Scientist: How does a binder grip a site where exposed backbone, charged side chains and hydrophobic patches lie side by side? The target is a flavin reductase family protein from the DPANN group: MASVYQPRQVVLVTSRDEAEIMGRKQKKDNIITVAWHTPLSHNPFLYGIAIGKTRFSRQLIDNSRVFAVNFIGEHLKDAAVKAGTVSGMHTDKFAYCGLTKKECEKIDAPRIGEACAWIECEVVEAIETGDHIFYVGRVVNSVAEKNEKRLFQLGGMAFTTTRE

The starting design is an 88-residue minibinder: SVPKLRELLIGGSPGVSPELLDVAESVGLGNWNSEYDDSDLEKLLEAAKEHSPEVAEEVISILRQFENDPDVKEHHNLAEVIEKFLAQ

Backbone model:
């Protein structure tokens, strides 16, 4: 039963690496909806995310060893739903979700222009946790752009936010 | 559309059985920690079959409603998912 650990803040994790698409190597950007994430340490500054073993983002992050965590306001609920409902292997997720692609400052990965904050991570550990890989990332950049009421999942199509 | 298909499978729509919703939750479809593809629908069908023939039939019925939807066809091959499931 998954419901006992709700609510969870919903973020968008972005990544970039070479992928074979239609028989050709190309740089591919991706977005995946992630509710399983957490700060882990202050010094060093570590942040963790759990990615399903079969997800396209897992392949990208395994190769690139970098990822960005984009913290989003509640108004981006529909984008988070879209990002979570399709694989990025054959889809430009920025276009599909109606999100603005921008570049990270320190790592080679995209970031989401509409995010209220983001962190940039370098993978220092990748731990198998059942049907997911738990990536421990060293945070190399942390930026707060604006203060917005964040998006939280309750499970299924139920979402909530903060009072302030 | 793909978001609409997902909403029917996990959203508690009036025409969808509580049993289907429970099965969908059991395979993680109601958890927003993913980027779903055909393998997730295959897992749903297998879990539905384990629950009952009625729930499996309900899932198939929903998938057939979308198998010709242009957005769904761009991201899924529902006809193949259903065909593979029925062949076993």

Colleague: It lays a loop, G30 to Y36, across the site, flanked by its first and fifth helices. All structures and outcomes here are computed, with no confirmation by experiment.

Scientist: In the first trial, which way does affinity move with D to E at position 71 and H to Y at position 76?

Colleague: Upward, in the prediction, so this becomes the parent sequence. In helix 5, E71 keeps the aspartate's hydrogen bond and packing with target Y96. Loop residue H76 only grazes target T85, whereas tyrosine hydrogen-bonds to its backbone. The longer reach may help, but neighboring contacts shift too, and neither substitution is tested alone.

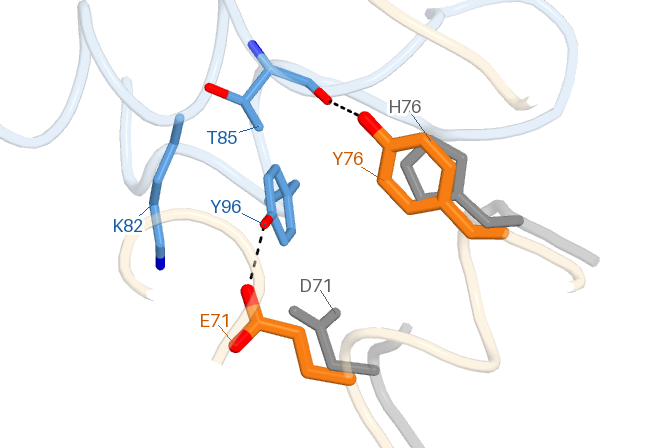
Substitutions at 71 and 76, with old side chains gray, new ones orange, and target K82, T85 and Y96 blue. Each close-up shows one of several predicted models, with close polar atoms joined by dashes; a bond that most other predictions lack is treated as absent in the text.

Scientist: Briefly: E to R at position 7, D to L at position 40, and binding?

Colleague: Greatly impaired, as modelled. In the parent sequence, E7 in helix 1 rests against target M157, and D40 in helix 3 forms a salt bridge with target R55. The variant cannot be placed reliably. Leucine cannot pair with arginine, though either substitution could be responsible.

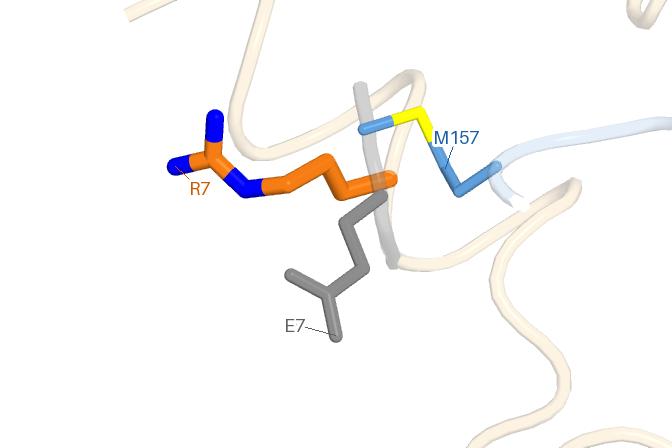
E to R at position 7, beside target M157.

Scientist: Is the variant with N to L at position 33 and D to E at position 40 a worse binder than the parent sequence?

Colleague: Yes, it is predicted to be far worse, with no dependable placement. Binder N33 hydrogen-bonds to target H132 and the backbone of A35, W36 and A50. A leucine side chain offers no such bonds, making it the likelier culprit, since E40 keeps its charge.

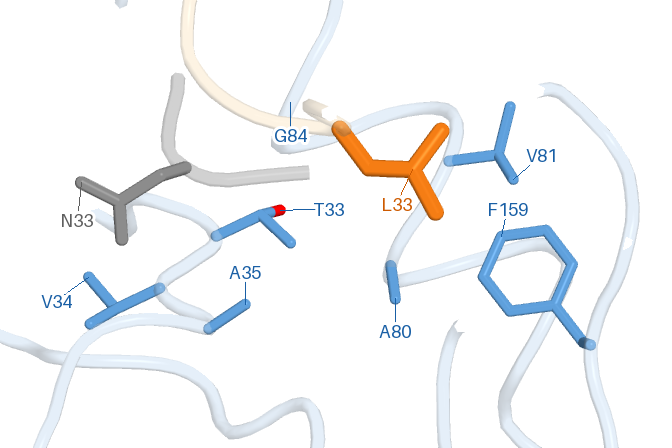
N to L at position 33, overlaid on the earlier pose near target V34, A35 and F159.

Scientist: I'm tempted to drop E to S at position 7 with N to D at position 31. Would I miss a better binder?

Colleague: Yes, predicted binding improves, and both substitutions join the parent sequence. S7 still touches target M157. D31 keeps the asparagine's contacts with target W36 and Q153 and adds hydrogen bonds to Y5 and W36. A carboxylate plausibly suits those donors, although S7 may contribute.

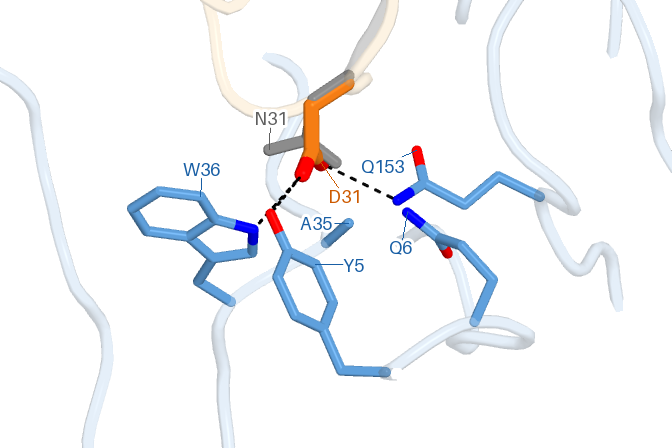
N to D at position 31, with target Y5, W36 and Q153.

Scientist: Where does affinity go with W to N at position 32 and D to Q at position 40?

Colleague: Steeply downward in the prediction, leaving the binding geometry uncertain. Binder W32 nestles against target V81, Q153, M157 and F159, a surface asparagine is probably too small and polar to cover. Q40 also gives up the charge facing target R55.

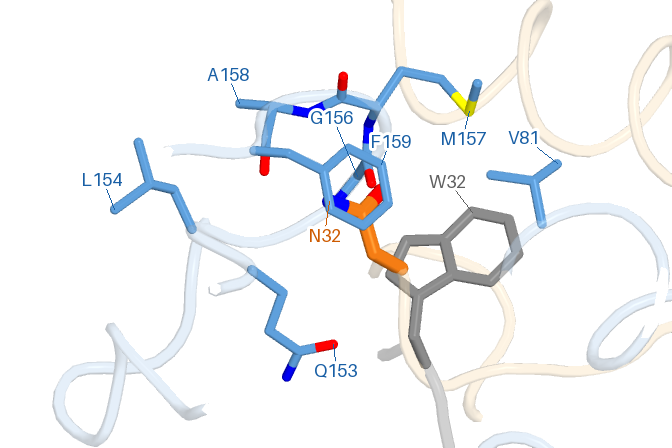
W to N at position 32, overlaid on the earlier pose near target V81, M157 and F159.

Scientist: What does N to D at position 33, alone, do to binding?

Colleague: It badly impairs predicted binding. Aspartate still contacts target W36 and H132 but loses the hydrogen bonds to the backbone of A35, W36 and A50. The shapes are nearly identical, so the site appears to need the neutral amide, which can donate hydrogen bonds.

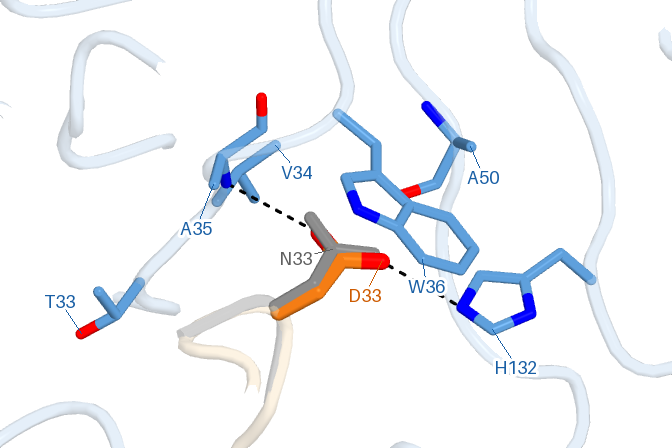
N to D at position 33, among target A35, W36, A50 and H132.

Scientist: Does R to Q at position 6 with E to N at position 35 bind worse than the parent sequence?

Colleague: Yes, far worse by prediction, and no trustworthy complex emerges. Binder R6 hydrogen-bonds to target G84 and T85. Binder E35 forms a salt bridge with target K93 and hydrogen-bonds to N30, S57 and nearby backbone. Asparagine, shorter and neutral, probably cannot sustain that network, though Q6 may also cost something.

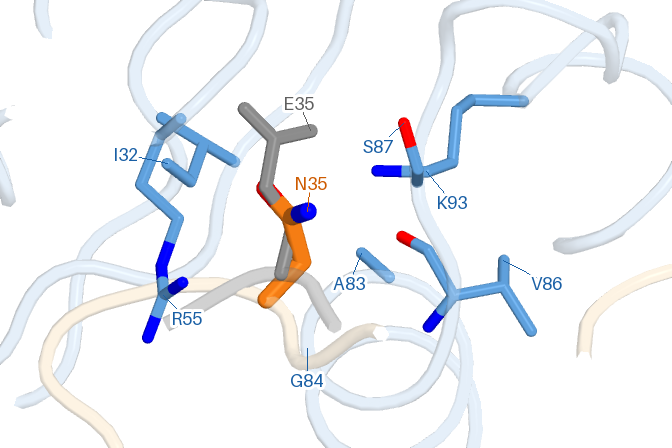
E to N at position 35, near target I32, R55 and K93.

Scientist: Would skipping S to Q at position 34 with E to L at position 35 mean missing a better binder?

Colleague: No, expected binding falls sharply, with no clear docking position. Binder S34 hydrogen-bonds to the backbone of target T33 and G84. Glutamine may crowd that spot, while leucine removes the neighboring carboxylate.

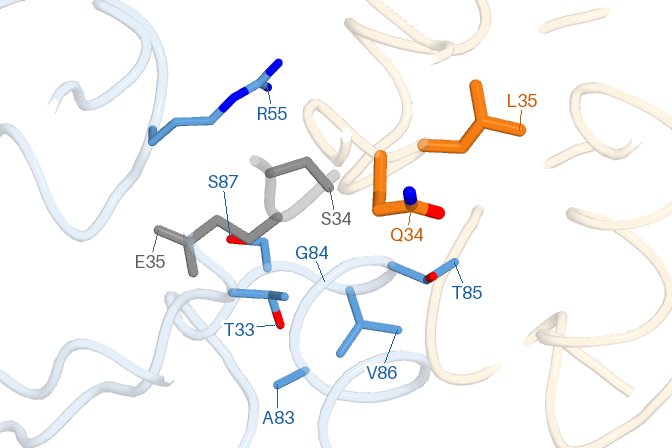
Substitutions at 34 and 35, overlaid on the earlier pose near target T33, R55 and G84.

Scientist: Which way does affinity move with just E to I at position 35?

Colleague: Far downward, as computed, again without a reliable placement. This trial isolates the glutamate, suggesting that a branched hydrocarbon cannot replace its polar bonds to target N30, S57 and K93.

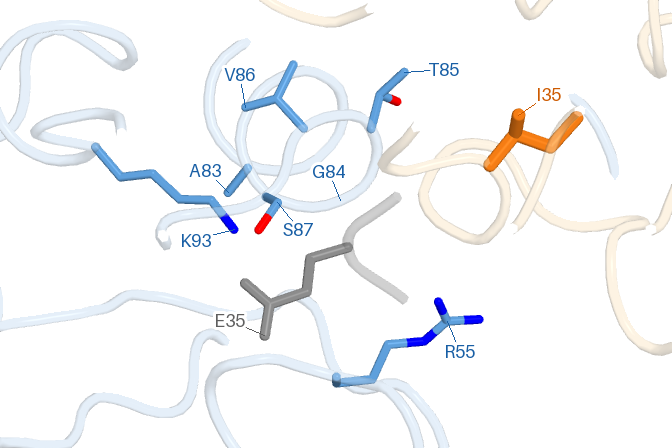
E to I at position 35, overlaid on the earlier pose near target R55 and K93.

Scientist: Briefly: V to K at position 2, D to E at position 31, and binding?

Colleague: Severely weakened in the prediction, with the complex left uncertain. Binder V2 lies against target T85 and V86, where lysine may fit poorly. Lengthening D31 could also misalign its bonds to target Y5, W36 and Q153.

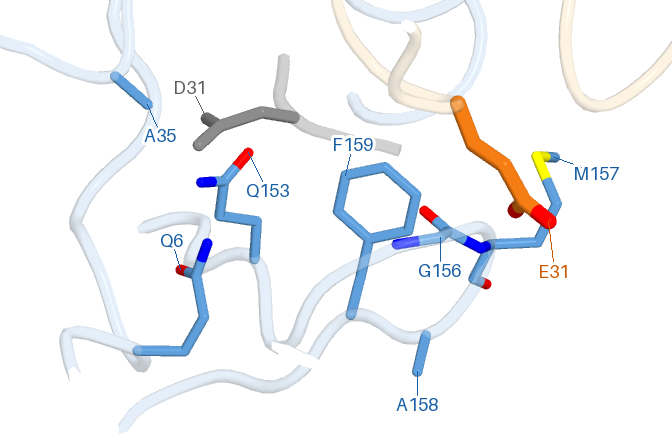
D to E at position 31, overlaid on the earlier pose near target Q6 and Q153.

Scientist: Is K to N at position 43 with K to Q at position 73 worse than the parent sequence?

Colleague: Yes, modelled binding is worse. K43 in helix 3 only brushes target T54, and neither N43 nor either residue at 73 holds a steady contact. Binder R6 and E35 lose hydrogen bonds to target T85 and R55, but the local contacts don't explain the decline.

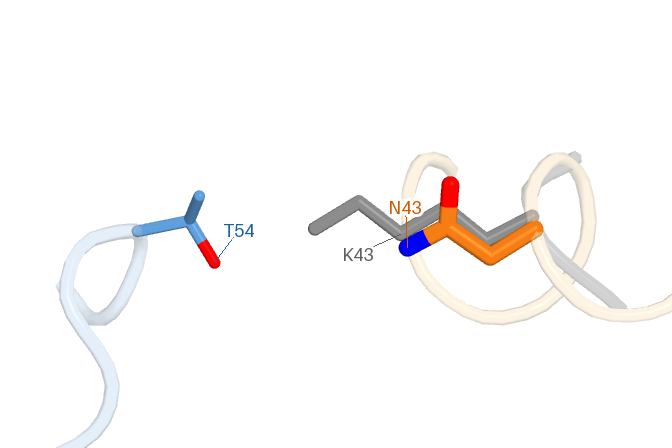
K to N at position 43, beside target T54.

Scientist: Suppose I drop R to K at position 6 with N to Y at position 33. Do I lose a better binder?

Colleague: No, predicted binding is much poorer, and the fit is unresolved. Tyrosine is probably too bulky for the niche where N33 bonds to target backbone. Lysine may also miss the arginine's bonds to target G84 and T85.

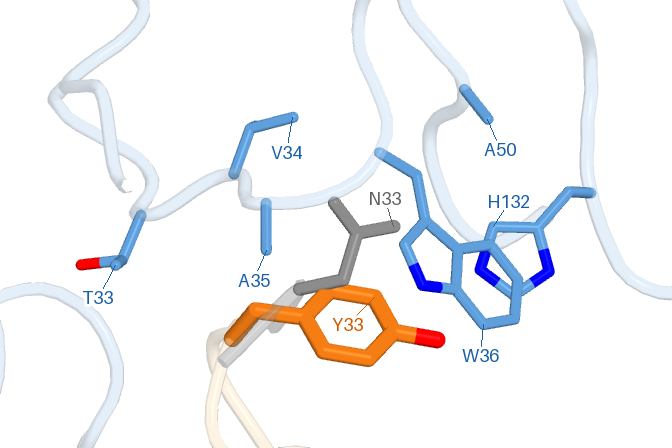
N to Y at position 33, among target W36, A50 and H132.

Scientist: Where does affinity head with E to D at position 25 and D to K at position 40?

Colleague: Sharply downward by prediction, with no convincing arrangement. E25 in helix 2 touches target M1 and bonds to its backbone, which aspartate may not reach. K40 could repel target R55. Every substitution at 40 so far has a companion, so the salt bridge's own value is unclear.

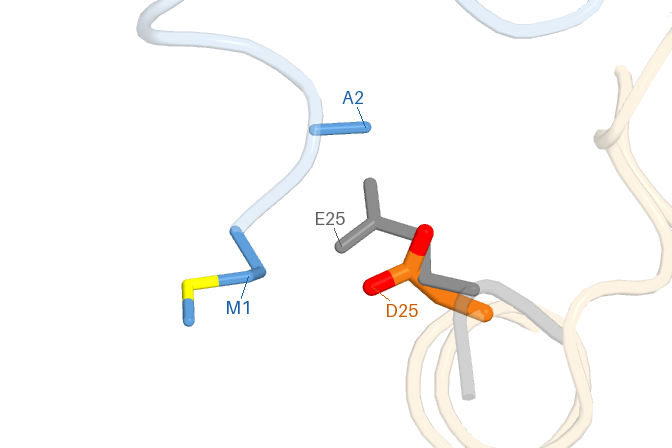
E to D at position 25, near target M1 and A2.

Scientist: How do D to L at position 31 and N to D at position 77 affect binding?

Colleague: They are expected to impair it greatly. Leucine only skims target Y5, W36 and Q153, where aspartate makes hydrogen bonds. Loop position 77 has no lasting target contact either way, which points toward 31 without proving it.

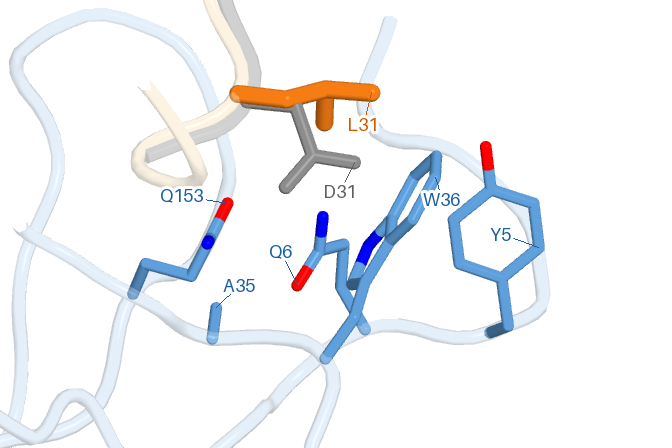
D to L at position 31, with target Y5, W36 and Q153.

Scientist: Is the variant with R to F at position 6 worse than the parent sequence?

Colleague: No, it is predicted to bind better and becomes the parent sequence. Phenylalanine gives up the hydrogen bonds to target G84 and T85 but still lies against T85. Binder W32 gains packing with target T33 and T85, while binder D31 loses its bond to target Y5 and bonds to Q153 through its own backbone. Better packing may outweigh the lost polar contacts.

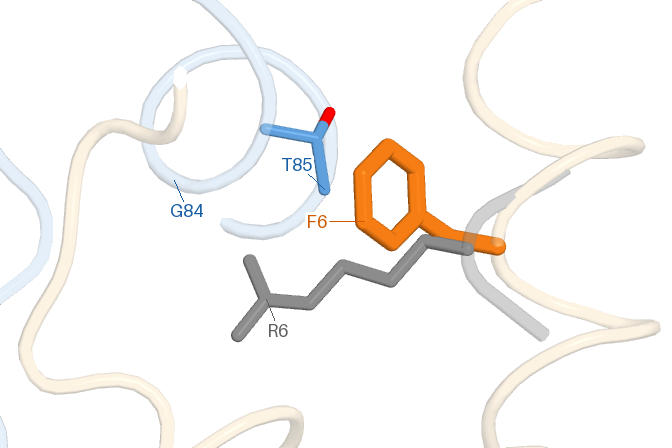
R to F at position 6, beside target G84 and T85.

Scientist: I'm tempted to drop E to Y at position 35. Would I miss an improvement?

Colleague: No, computed binding declines steeply. Tyrosine touches target I32, G84, V86 and S87 and hydrogen-bonds to T54, but loses the bonds to N30, S57 and K93. Binder D40 also loses its salt bridge. Here, added packing apparently cannot replace the carboxylate.

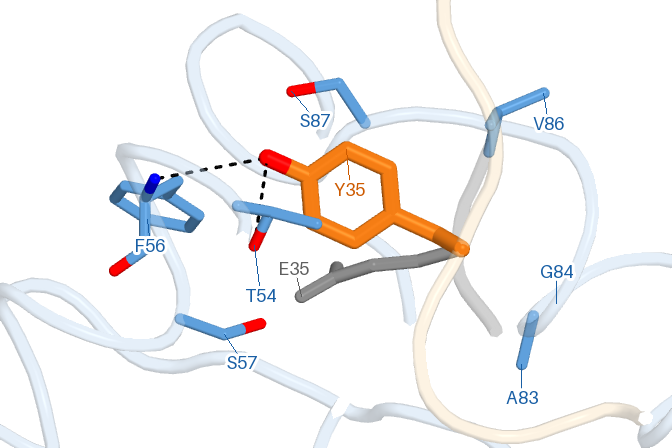
E to Y at position 35, among target T54, S57 and K93.

Scientist: Which design is best overall?

Colleague: The one carrying F6, S7, D31, E71 and Y76, predicted to bind far better than the start: SVPKLFSLLIGGSPGVSPELLDVAESVGLGDWNSEYDDSDLEKLLEAAKEHSPEVAEEVISILRQFENDPEVKEHYNLAEVIEKFLAQ

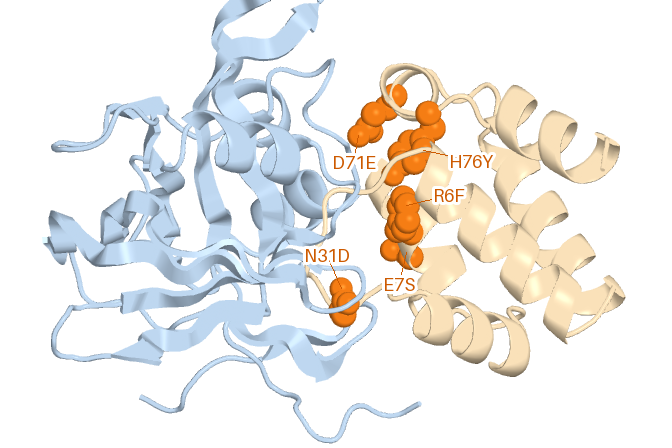
The final complex, with the target pale blue, the binder pale orange and substituted side chains as orange spheres.

Scientist: So what does this target want from a binder?

Colleague: The predictions favor a closely matched loop, most clearly an amide at 33 for the target's backbone and a glutamate at 35 for target N30, S57 and K93. Paired substitutions suggest, less firmly, a short acid at 31, a large aromatic at 32, a small polar residue at 34 and aspartate at 40. Around target T85, they favor phenylalanine at 6 and possibly tyrosine at 76. They argue against a negative charge or bulk at 33, and against trading the loop's polar side chains for hydrophobic ones.